# Nanobody swaps against PTS sugar transporter subunit IIA

The target, PTS sugar transporter subunit IIA from a Bacillota bacterium: MIKVANYISLDRVFLFEEEKDKDTIIRKLCESIALSENITHPQKFTEDILKREKIMSTGIGLGIAIPHTKSEHVKDITIALGVSPSGIEWESLDGKPVHFIVMIAANVSQHNDYLKILAKVALVLKSEKKRNLLIHAGSPKAIYEVFSTL

The starting nanobody, numbered sequentially along the chain: QVQLVESGGGLVQPGGSLRLSCAASGFTLSSYNVGWFRQDPGKEREFVAALTSIYGKPAYADSVKGRFTISRDNAKNTLYLQMNNPKPEDTAVYYCARLSRDIPEVDPSFYDYWGQGTQVTVSS

Modelled complex:
């Protein structure tokens, strides 16, 4: 069984209390993933994420965004997580702000595992109970602890 | 059984118009993210347009914005691509495809059901 928490570490978990800019938040999450040993070309990885997001917003409703890519510049699946209690304009499909951002990076060879992780993240965040725990957690450590039980 | 059948391809002159149809069976079209892709011989499939399931929001490749329109007819369970003002570089085999995931996608590798394709040729 895939556990999403296996792909997250505390240094890739963020609480965004004051930042409201979508591009800045995406770049912060990309930087955190790029500090891992899994990213072979940080700038090209960031470009891959931004290119996907530009074509069609990953803001899928319920305050959820899942910026993602399969890239030759990623060695293994790596996830970063952001929570914004006040919300961020993300051009979401439902026209509402985003509060939960899960960035997922995968290698081009990991398509099947990548699809399972995308599905699991979407399923978990559709739970109102889980969203309430995350939005009220109050710190990156608390956010990480909620997510590690998933 | 999920099926997608494209029709309406053929020869069109630059500046003309052509409408492609994709008849869907085995599923309700409006319940899924769907899209149009195209392919030149020897190349990978290229994103043309997508229509999201929940909100019906279209997205287009930059190369076709303002010229092509994606739409659906729920009563006929059919997806359309209206191709206005086509150019010779729009010549390709056009495919419709279904995505079984919630997140809208533009990369063909996420799409799990495909039609057989219909040839569009824009005369030069």
């Amino acid at each position: 069984m895939i556990k999403v928490a296996n792909y997250i570490s505390l240094d890739r978990v963020f609480l965004f209390e004051e930042e409201k800019d979508k591009d800045t938040i995406i770049r912060k999450l990309c930087e955190s993933i790029a500090l891992s040993e899994n990213i072979t070309h940080p700038q090209k990885f960031t470009e891959d994420i931004l290119k996907r997001e530009k074509i069609m917003s990953t803001g899928i409703g319920l305050g959820i965004a899942i910026p993602h890519t399969k890239s030759e510049h990623v060695k293994d699946i790596t996830i970063a997580l952001g929570v914004s209690p006040s919300g961020i304009e993300w051009e979401s499909l439902d026209g509402k702000p985003v509060h939960f951002i899960v960035m997922i990076a995968a290698n081009v060879s990991q398509h099947n595992d990548y699809l399972k992780i995308l599905a699991k993240v979407a399923l978990v965040l559709k739970s109102e109970k889980k969203r309430n725990l995350l939005i009220h957690a109050g710190s990156p450590k608390a956010i990480y602890e909620v997510f590690s039980t998933l | 059984q999920v099926q997608l059948v494209e029709s309406g391809g053929g020869l069109v002159q630059p500046g003309g118009s052509l409408r492609l149809s994709c008849a869907a069976s085995g599923f309700t079209l409006s319940s899924y993210n769907v899209g149009w892709f195209r392919q030149d011989p020897g190349k990978e499939r290229e994103f043309v347009a997508a229509l999201t399931s929940i909100y019906g929001k279209p997205a287009y490749a930059d190369s076709v914005k303002g010229r092509f329109t994606i739409s659906r007819d729920n009563a006929k369970n059919t997806l359309y691509l209206q191709m206005n003002n086509p150019k010779p570089e729009d010549t390709a085999v056009y495919y419709c495809a279904r995505l079984s995931r919630d997140i809208p996608e533009v990369d063909p590798s996420f799409y799990d059901y495909w039609g057989q394709g219909t040839q569009v040729t824009v005369s030069s």

All structures and binding outcomes here were computed, not measured.

## CDR3 and the adjoining CDR2

Trial 1 made P104I, E105L and D107P in the binder's CDR3. Pro104's backbone had hydrogen-bonded to target Arg52, Glu105 had engaged target Arg52 and His68, and Asp107 had grazed target Lys70. On a quick pass, the swaps seemed to hurt predicted binding badly. No reliable pose emerged, perhaps because leucine could not replace the acid's salt bridge and hydrogen bond.

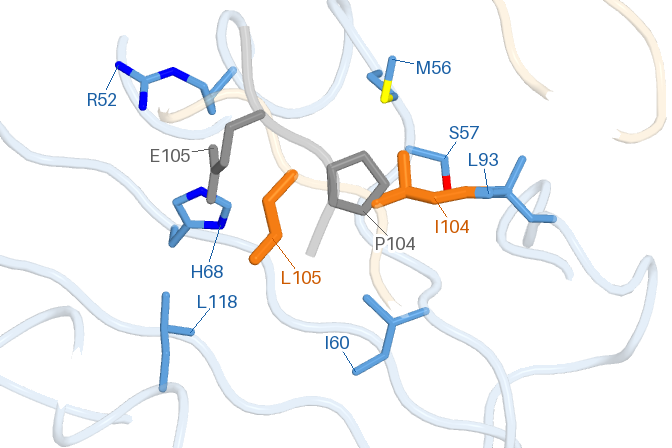
P104I and E105L near target Arg52 and His68, with old side chains gray, new ones orange and target residues blue. Each close-up shows one of several predicted models, with close polar atoms joined by dashes; some don't hold up in repeat predictions, and the text doesn't count them.

Trial 2 paired T52M, where CDR2's Thr52 had touched target Leu93, with D107T, beside target Lys70. The predicted result was a loss relative to the incumbent, still the starting design. Methionine additionally reached target Met56, while threonine made no lasting contact. Removing an acid near a lysine may have outweighed the added packing.

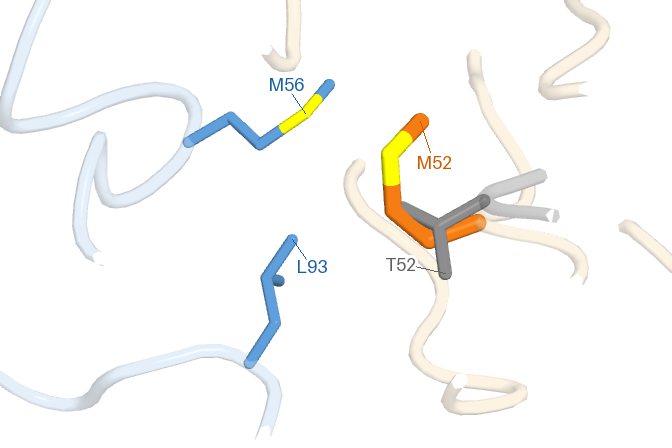
T52M beside target Met56 and Leu93.

Trial 3 combined D107P, again beside target Lys70, with F110W. Binder Phe110 had rested against target Lys70, His111, Tyr114 and Leu115. The pair presumably made the binder far inferior in predicted binding. Its placement became uncertain; tryptophan may have been too bulky, or proline may have distorted the loop.

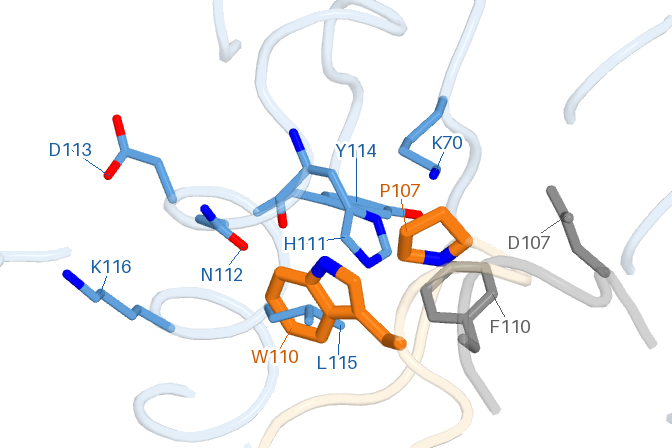
F110W and D107P laid onto the earlier pose, near target Lys70, His111 and Tyr114.

Trial 4 tried K57F, E105R and F110Y. Binder Lys57 had brushed target Leu93, Glu105 had paired with target Arg52, and Phe110 had lain against the target's 111–115 helical stretch. The swaps seemed to hurt modelled binding severely. No dependable pose remained, plausibly because the new arginine faced another positive charge.

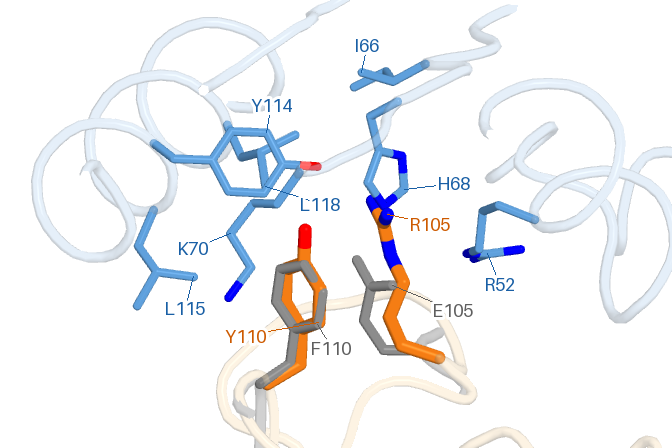
E105R and F110Y laid onto the earlier pose, near target Arg52, His68 and Tyr114.

## CDR3 beside target Leu115 and His111

Trial 5 introduced R101Y, D102S and S109P. Binder Arg101 had touched target Leu115, Asp102 had salt-bridged target Lys126, and Ser109 had hydrogen-bonded to target Lys70 and His111. The computed result was weaker binding than the incumbent's. Tyrosine kept the leucine contact, the new serine lost its partner, and proline only skimmed target His111. Proline's rigid backbone may have fitted poorly here.

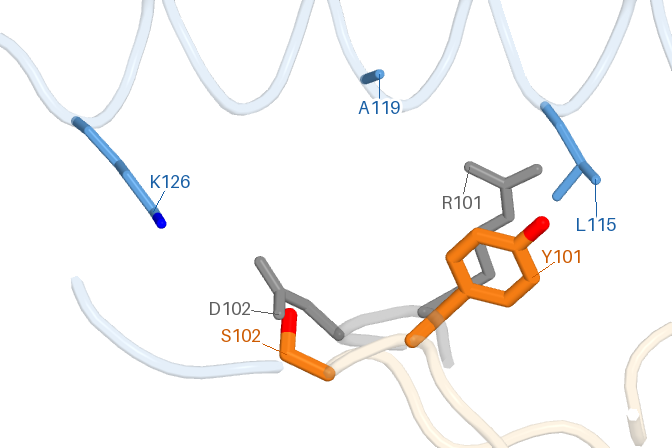
R101Y and D102S near target Leu115, Ala119 and Lys126.

Trial 6 made D102P and V106E, replacing the acid paired with target Lys126 and a valine resting on target Ile55. The swaps made the binder superior in predicted binding, and it became the incumbent. Proline had no persistent contact, so that salt bridge appeared dispensable. Glutamate stayed against target Ile55. Loop stiffening or extra negative charge near target Arg52 might have helped.

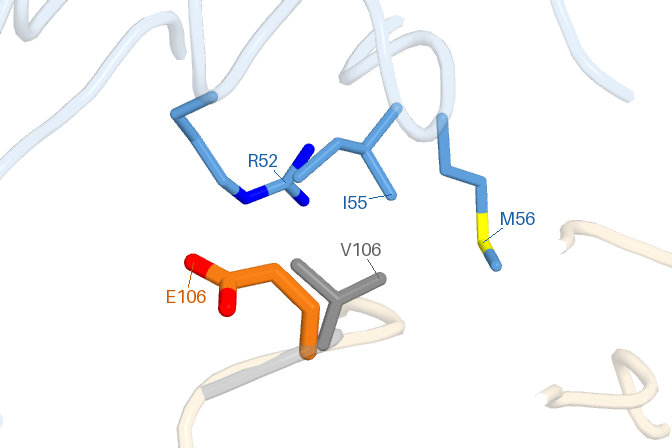
V106E near target Arg52, Ile55 and Met56.

Trial 7 added L99N, R101N and E105D. Binder Leu99 had lacked a stable contact, Arg101 had touched target Leu115, and Glu105 had held target Arg52 and His68. The trio seemed to help predicted binding and was carried forward. Asn99 stayed uninvolved, Asn101 hydrogen-bonded to target Leu115's backbone, and Asp105 preserved the salt bridge and hydrogen bond.

Binder Pro102 now met target Ala119 and Ala122, while Pro104 left target Leu93 and Phe110 left target Lys70 and His111. The shorter side chains may have let the loop settle differently against the helix.

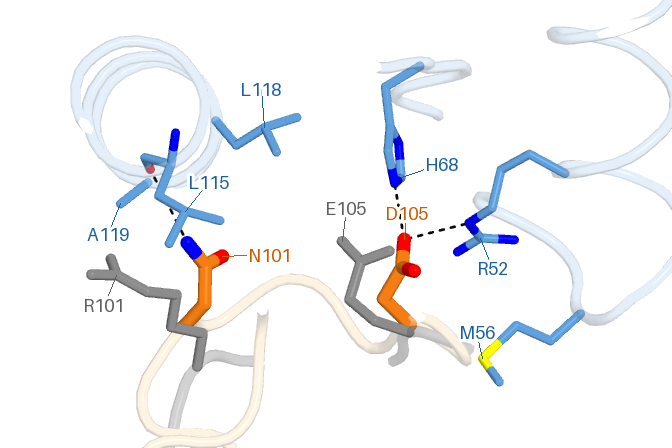
E105D and R101N near target Arg52, His68 and Leu115.

Trial 8 tested Y55I, N101Y and S109R. Binder Tyr55 had covered target Leu93 and Asp94, Asn101 had bonded to target Leu115's backbone, and Ser109 had engaged target His111. The predicted result was a large loss against the incumbent. Isoleucine kept tyrosine's partners, but Tyr101 gave up the hydrogen bond and Arg109 approached target Lys70. The missing bond and charge repulsion probably both cost something.

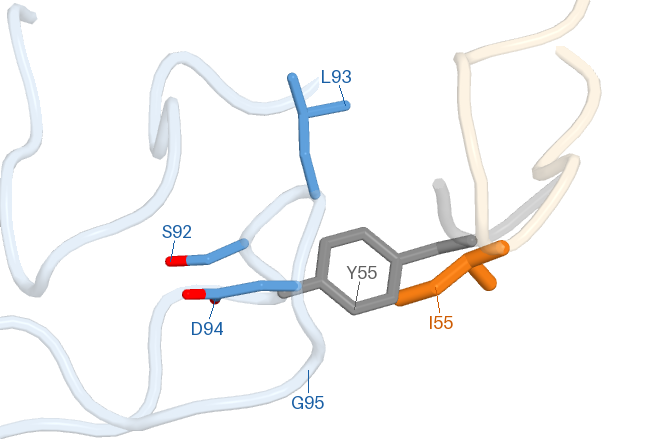
Y55I near target Leu93 and Asp94, with the old binder laid onto the new pose.

Trial 9 joined V34M, at a CDR1 position without lasting target contact, to S109H, where serine had touched target His111 and bonded to it through the backbone. The pair yielded a superior binder by prediction, and this became the incumbent. Methionine stayed out of the interface, while histidine lay against target His111 without that bond. Ring packing may have helped, but the contacts did not clearly explain the gain.

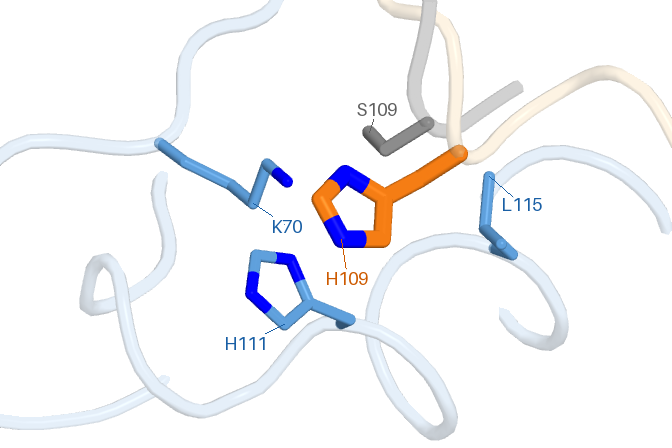
S109H near target Lys70, His111 and Leu115.

## Around target Leu93, Ile66 and Leu118

Trial 10 made Y55I, K57E and D107L. Binder Tyr55 and Lys57 had both touched target Leu93, and Asp107 by now salt-bridged target Lys70. The swaps seemed to hurt predicted binding greatly. The complex could not be placed reliably. Leucine could not sustain the salt bridge, and glutamate may have been unwelcome near target Asp94.

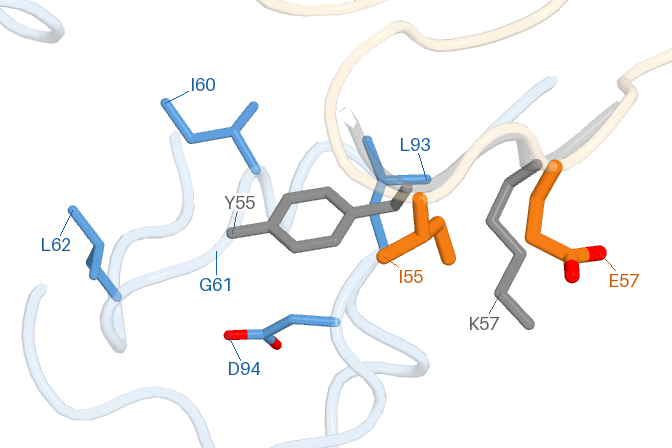
Y55I and K57E laid onto the earlier pose, near target Leu93 and Asp94.

Trial 11 combined T52R, N101E and I103F. Binder Thr52 had touched target Leu93, Asn101 had bonded to target Leu115, and Ile103 had nestled against target Ile66 and Leu118. Computed binding fell far below the incumbent's. No trustworthy pose resulted. Glutamate lacked asparagine's hydrogen-bond donor, and the other, larger side chains may have crowded nonpolar surfaces.

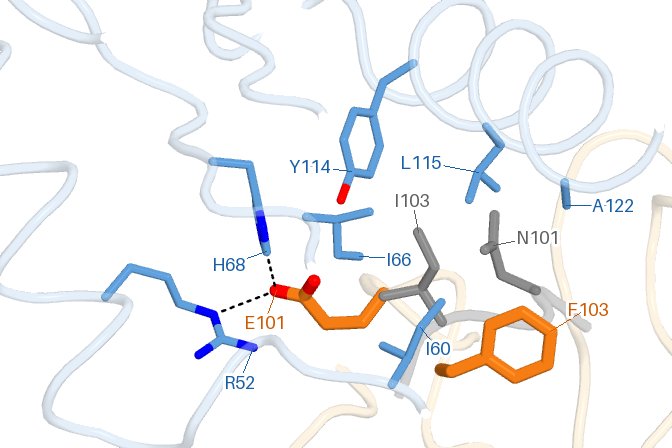
I103F and N101E near target Ile66, Leu115 and Ala122.

Trial 12 tried Y55H, over target Leu93 and Asp94, and I103L, against target Ile66 and Leu118. These presumably left the binder inferior in modelled binding. Both kept their partners and leucine also reached target Ile60, though framework Phe47 lost target Met56. Side-chain shape may have mattered more than simply making contact.

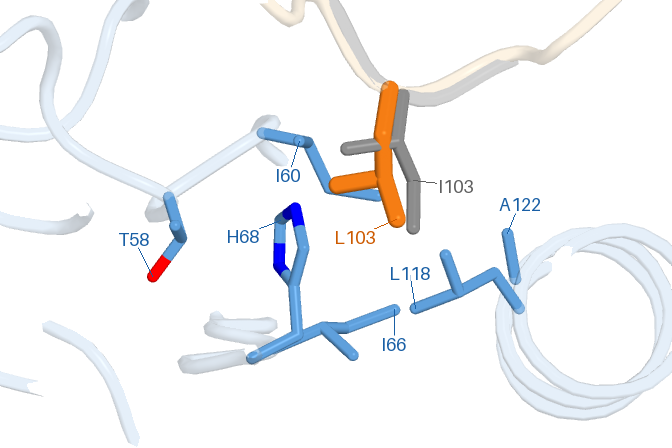
I103L among target Ile60, Ile66 and Leu118.

Trial 13 paired I103V, at that same nonpolar site, with F110Y, where phenylalanine had lain against target Tyr114, Leu115 and Leu118. The pair seemed to hurt predicted binding sharply. Valine added target Ile60, and tyrosine added hydrogen bonds to target His68 and Tyr114. However, binder Asn101 lost its hydrogen bond and Pro102 left target Ala119, suggesting that the loop had shifted unfavorably.

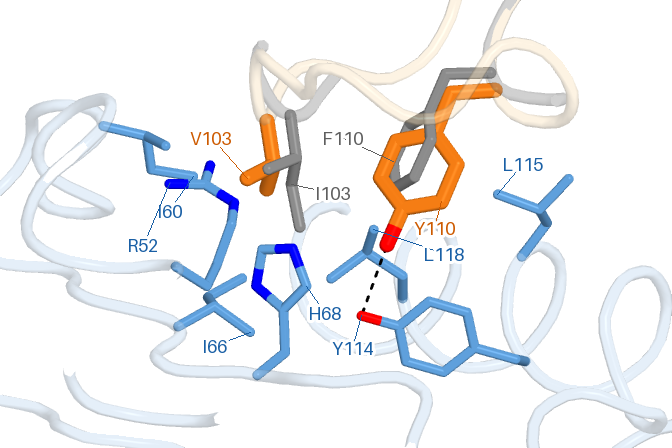
F110Y and I103V near target Ile66, His68, Tyr114 and Leu118.

## Around target Arg52, Met56 and His111

Trial 14 restored starting residues through D105E and H109S. Binder Asp105 had held target Arg52 and His68, and His109 had touched target His111. The predicted result was a large loss relative to the incumbent. Glutamate kept the same interactions, and serine hydrogen-bonded to target Lys70 and His111, so the contacts did not explain the drop.

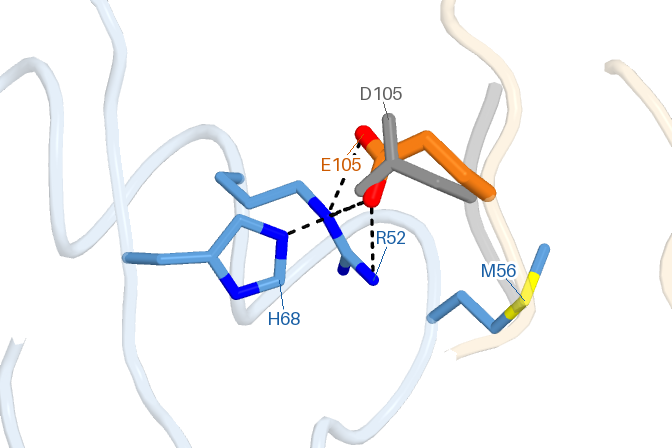
D105E near target Arg52, Met56 and His68.

Trial 15 enlarged CDR2 alanines with A50M and A59W. Binder Ala50 had grazed target Met56, and Ala59 had rested on it. The swaps made the binder far inferior in predicted binding. Both newcomers contacted target Met56, and tryptophan also touched target Ile55 and bonded to its backbone. Binder Thr52 gained target Met56 while Phe47 lost it, so the bulk may have displaced a better arrangement.

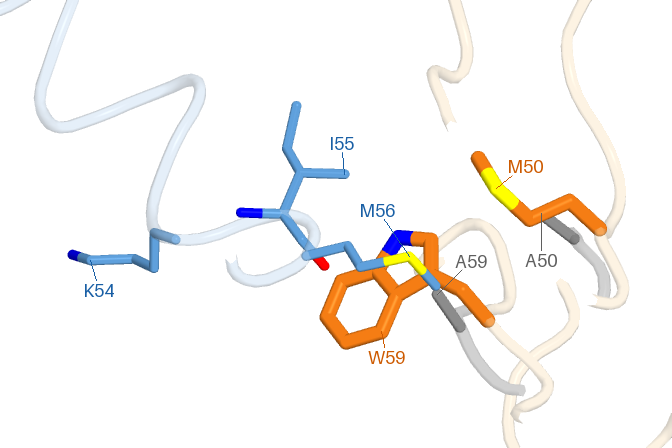
A59W and A50M near target Lys54, Ile55 and Met56.

Trial 16 made Y55K and F110Y, replacing the rings against target Leu93 and Asp94 and against target Tyr114, Leu115 and Leu118. The pair seemed to hurt computed binding badly. No convincing pose emerged. Lysine may have covered the leucine poorly, and tyrosine's hydroxyl may have been awkward at a largely nonpolar site.

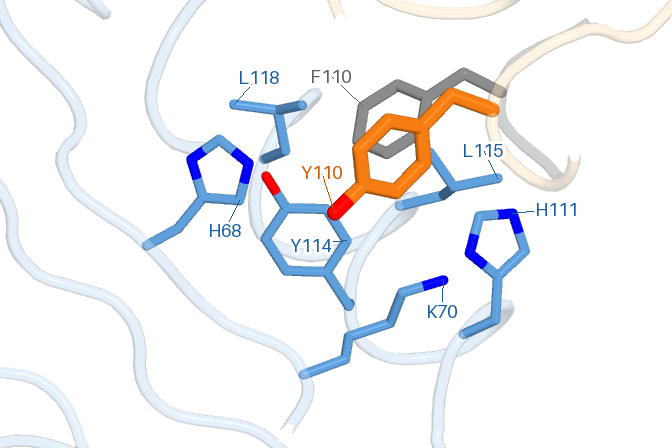
F110Y near target His68, Tyr114, Leu115 and Leu118.

Trial 17 combined K57F, A59L and H109F, whose original residues had touched target Leu93, Met56 and His111, respectively. The predicted result was a large loss against the incumbent. The pose was again unresolved. Greater bulk at binder position 59 may have caused crowding, though no swap was isolated.

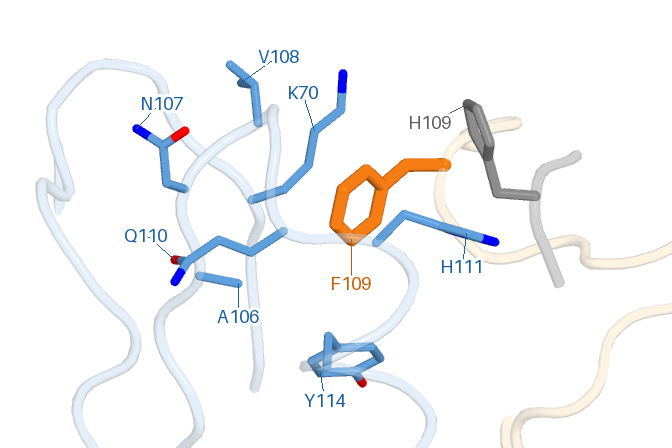
H109F near target Lys70, His111 and Tyr114.

## The whole interface

The best design came from trial 9 and carried V34M, L99N, R101N, D102P, E105D, V106E and S109H. It was predicted to bind far better than the start, with a confidently modelled interface.

Its sequence: QVQLVESGGGLVQPGGSLRLSCAASGFTLSSYNMGWFRQDPGKEREFVAALTSIYGKPAYADSVKGRFTISRDNAKNTLYLQMNNPKPEDTAVYYCARNSNPIPDEDPHFYDYWGQGTQVTVSS

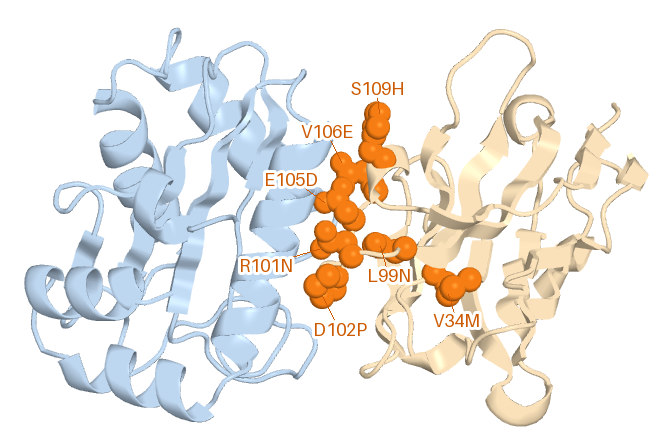
The final complex, with the target pale blue, the binder pale orange and changed side chains as orange spheres.

Every trial changed several residues, so preferences at single positions remained inferences. The predictions favored an acidic CDR3 stretch: Asp105 for target Arg52 and His68, Glu106 for target Arg52, and Asp107 for target Lys70. Alongside it, they favored nonpolar anchors of a particular shape, Ile103 against target Ile66 and Leu118, and Phe110 against target Tyr114, Leu115 and Leu118.

Elsewhere, the favored binder had Asn101 bonding to target Leu115's backbone, Pro102 against target Ala119 and Ala122, Pro104's backbone engaging target Arg52, and His109 against target His111. Binder Thr52, Tyr55 and Lys57 covered target Leu93, while small Ala50 and Ala59 left room for Phe47 to meet target Met56.

The predictions disfavored designs that removed the acids at binder positions 105 or 107, put arginine near target Arg52 or Lys70, enlarged the CDR2 alanines, or replaced binder Tyr55, Ile103 or Phe110, even when new contacts formed.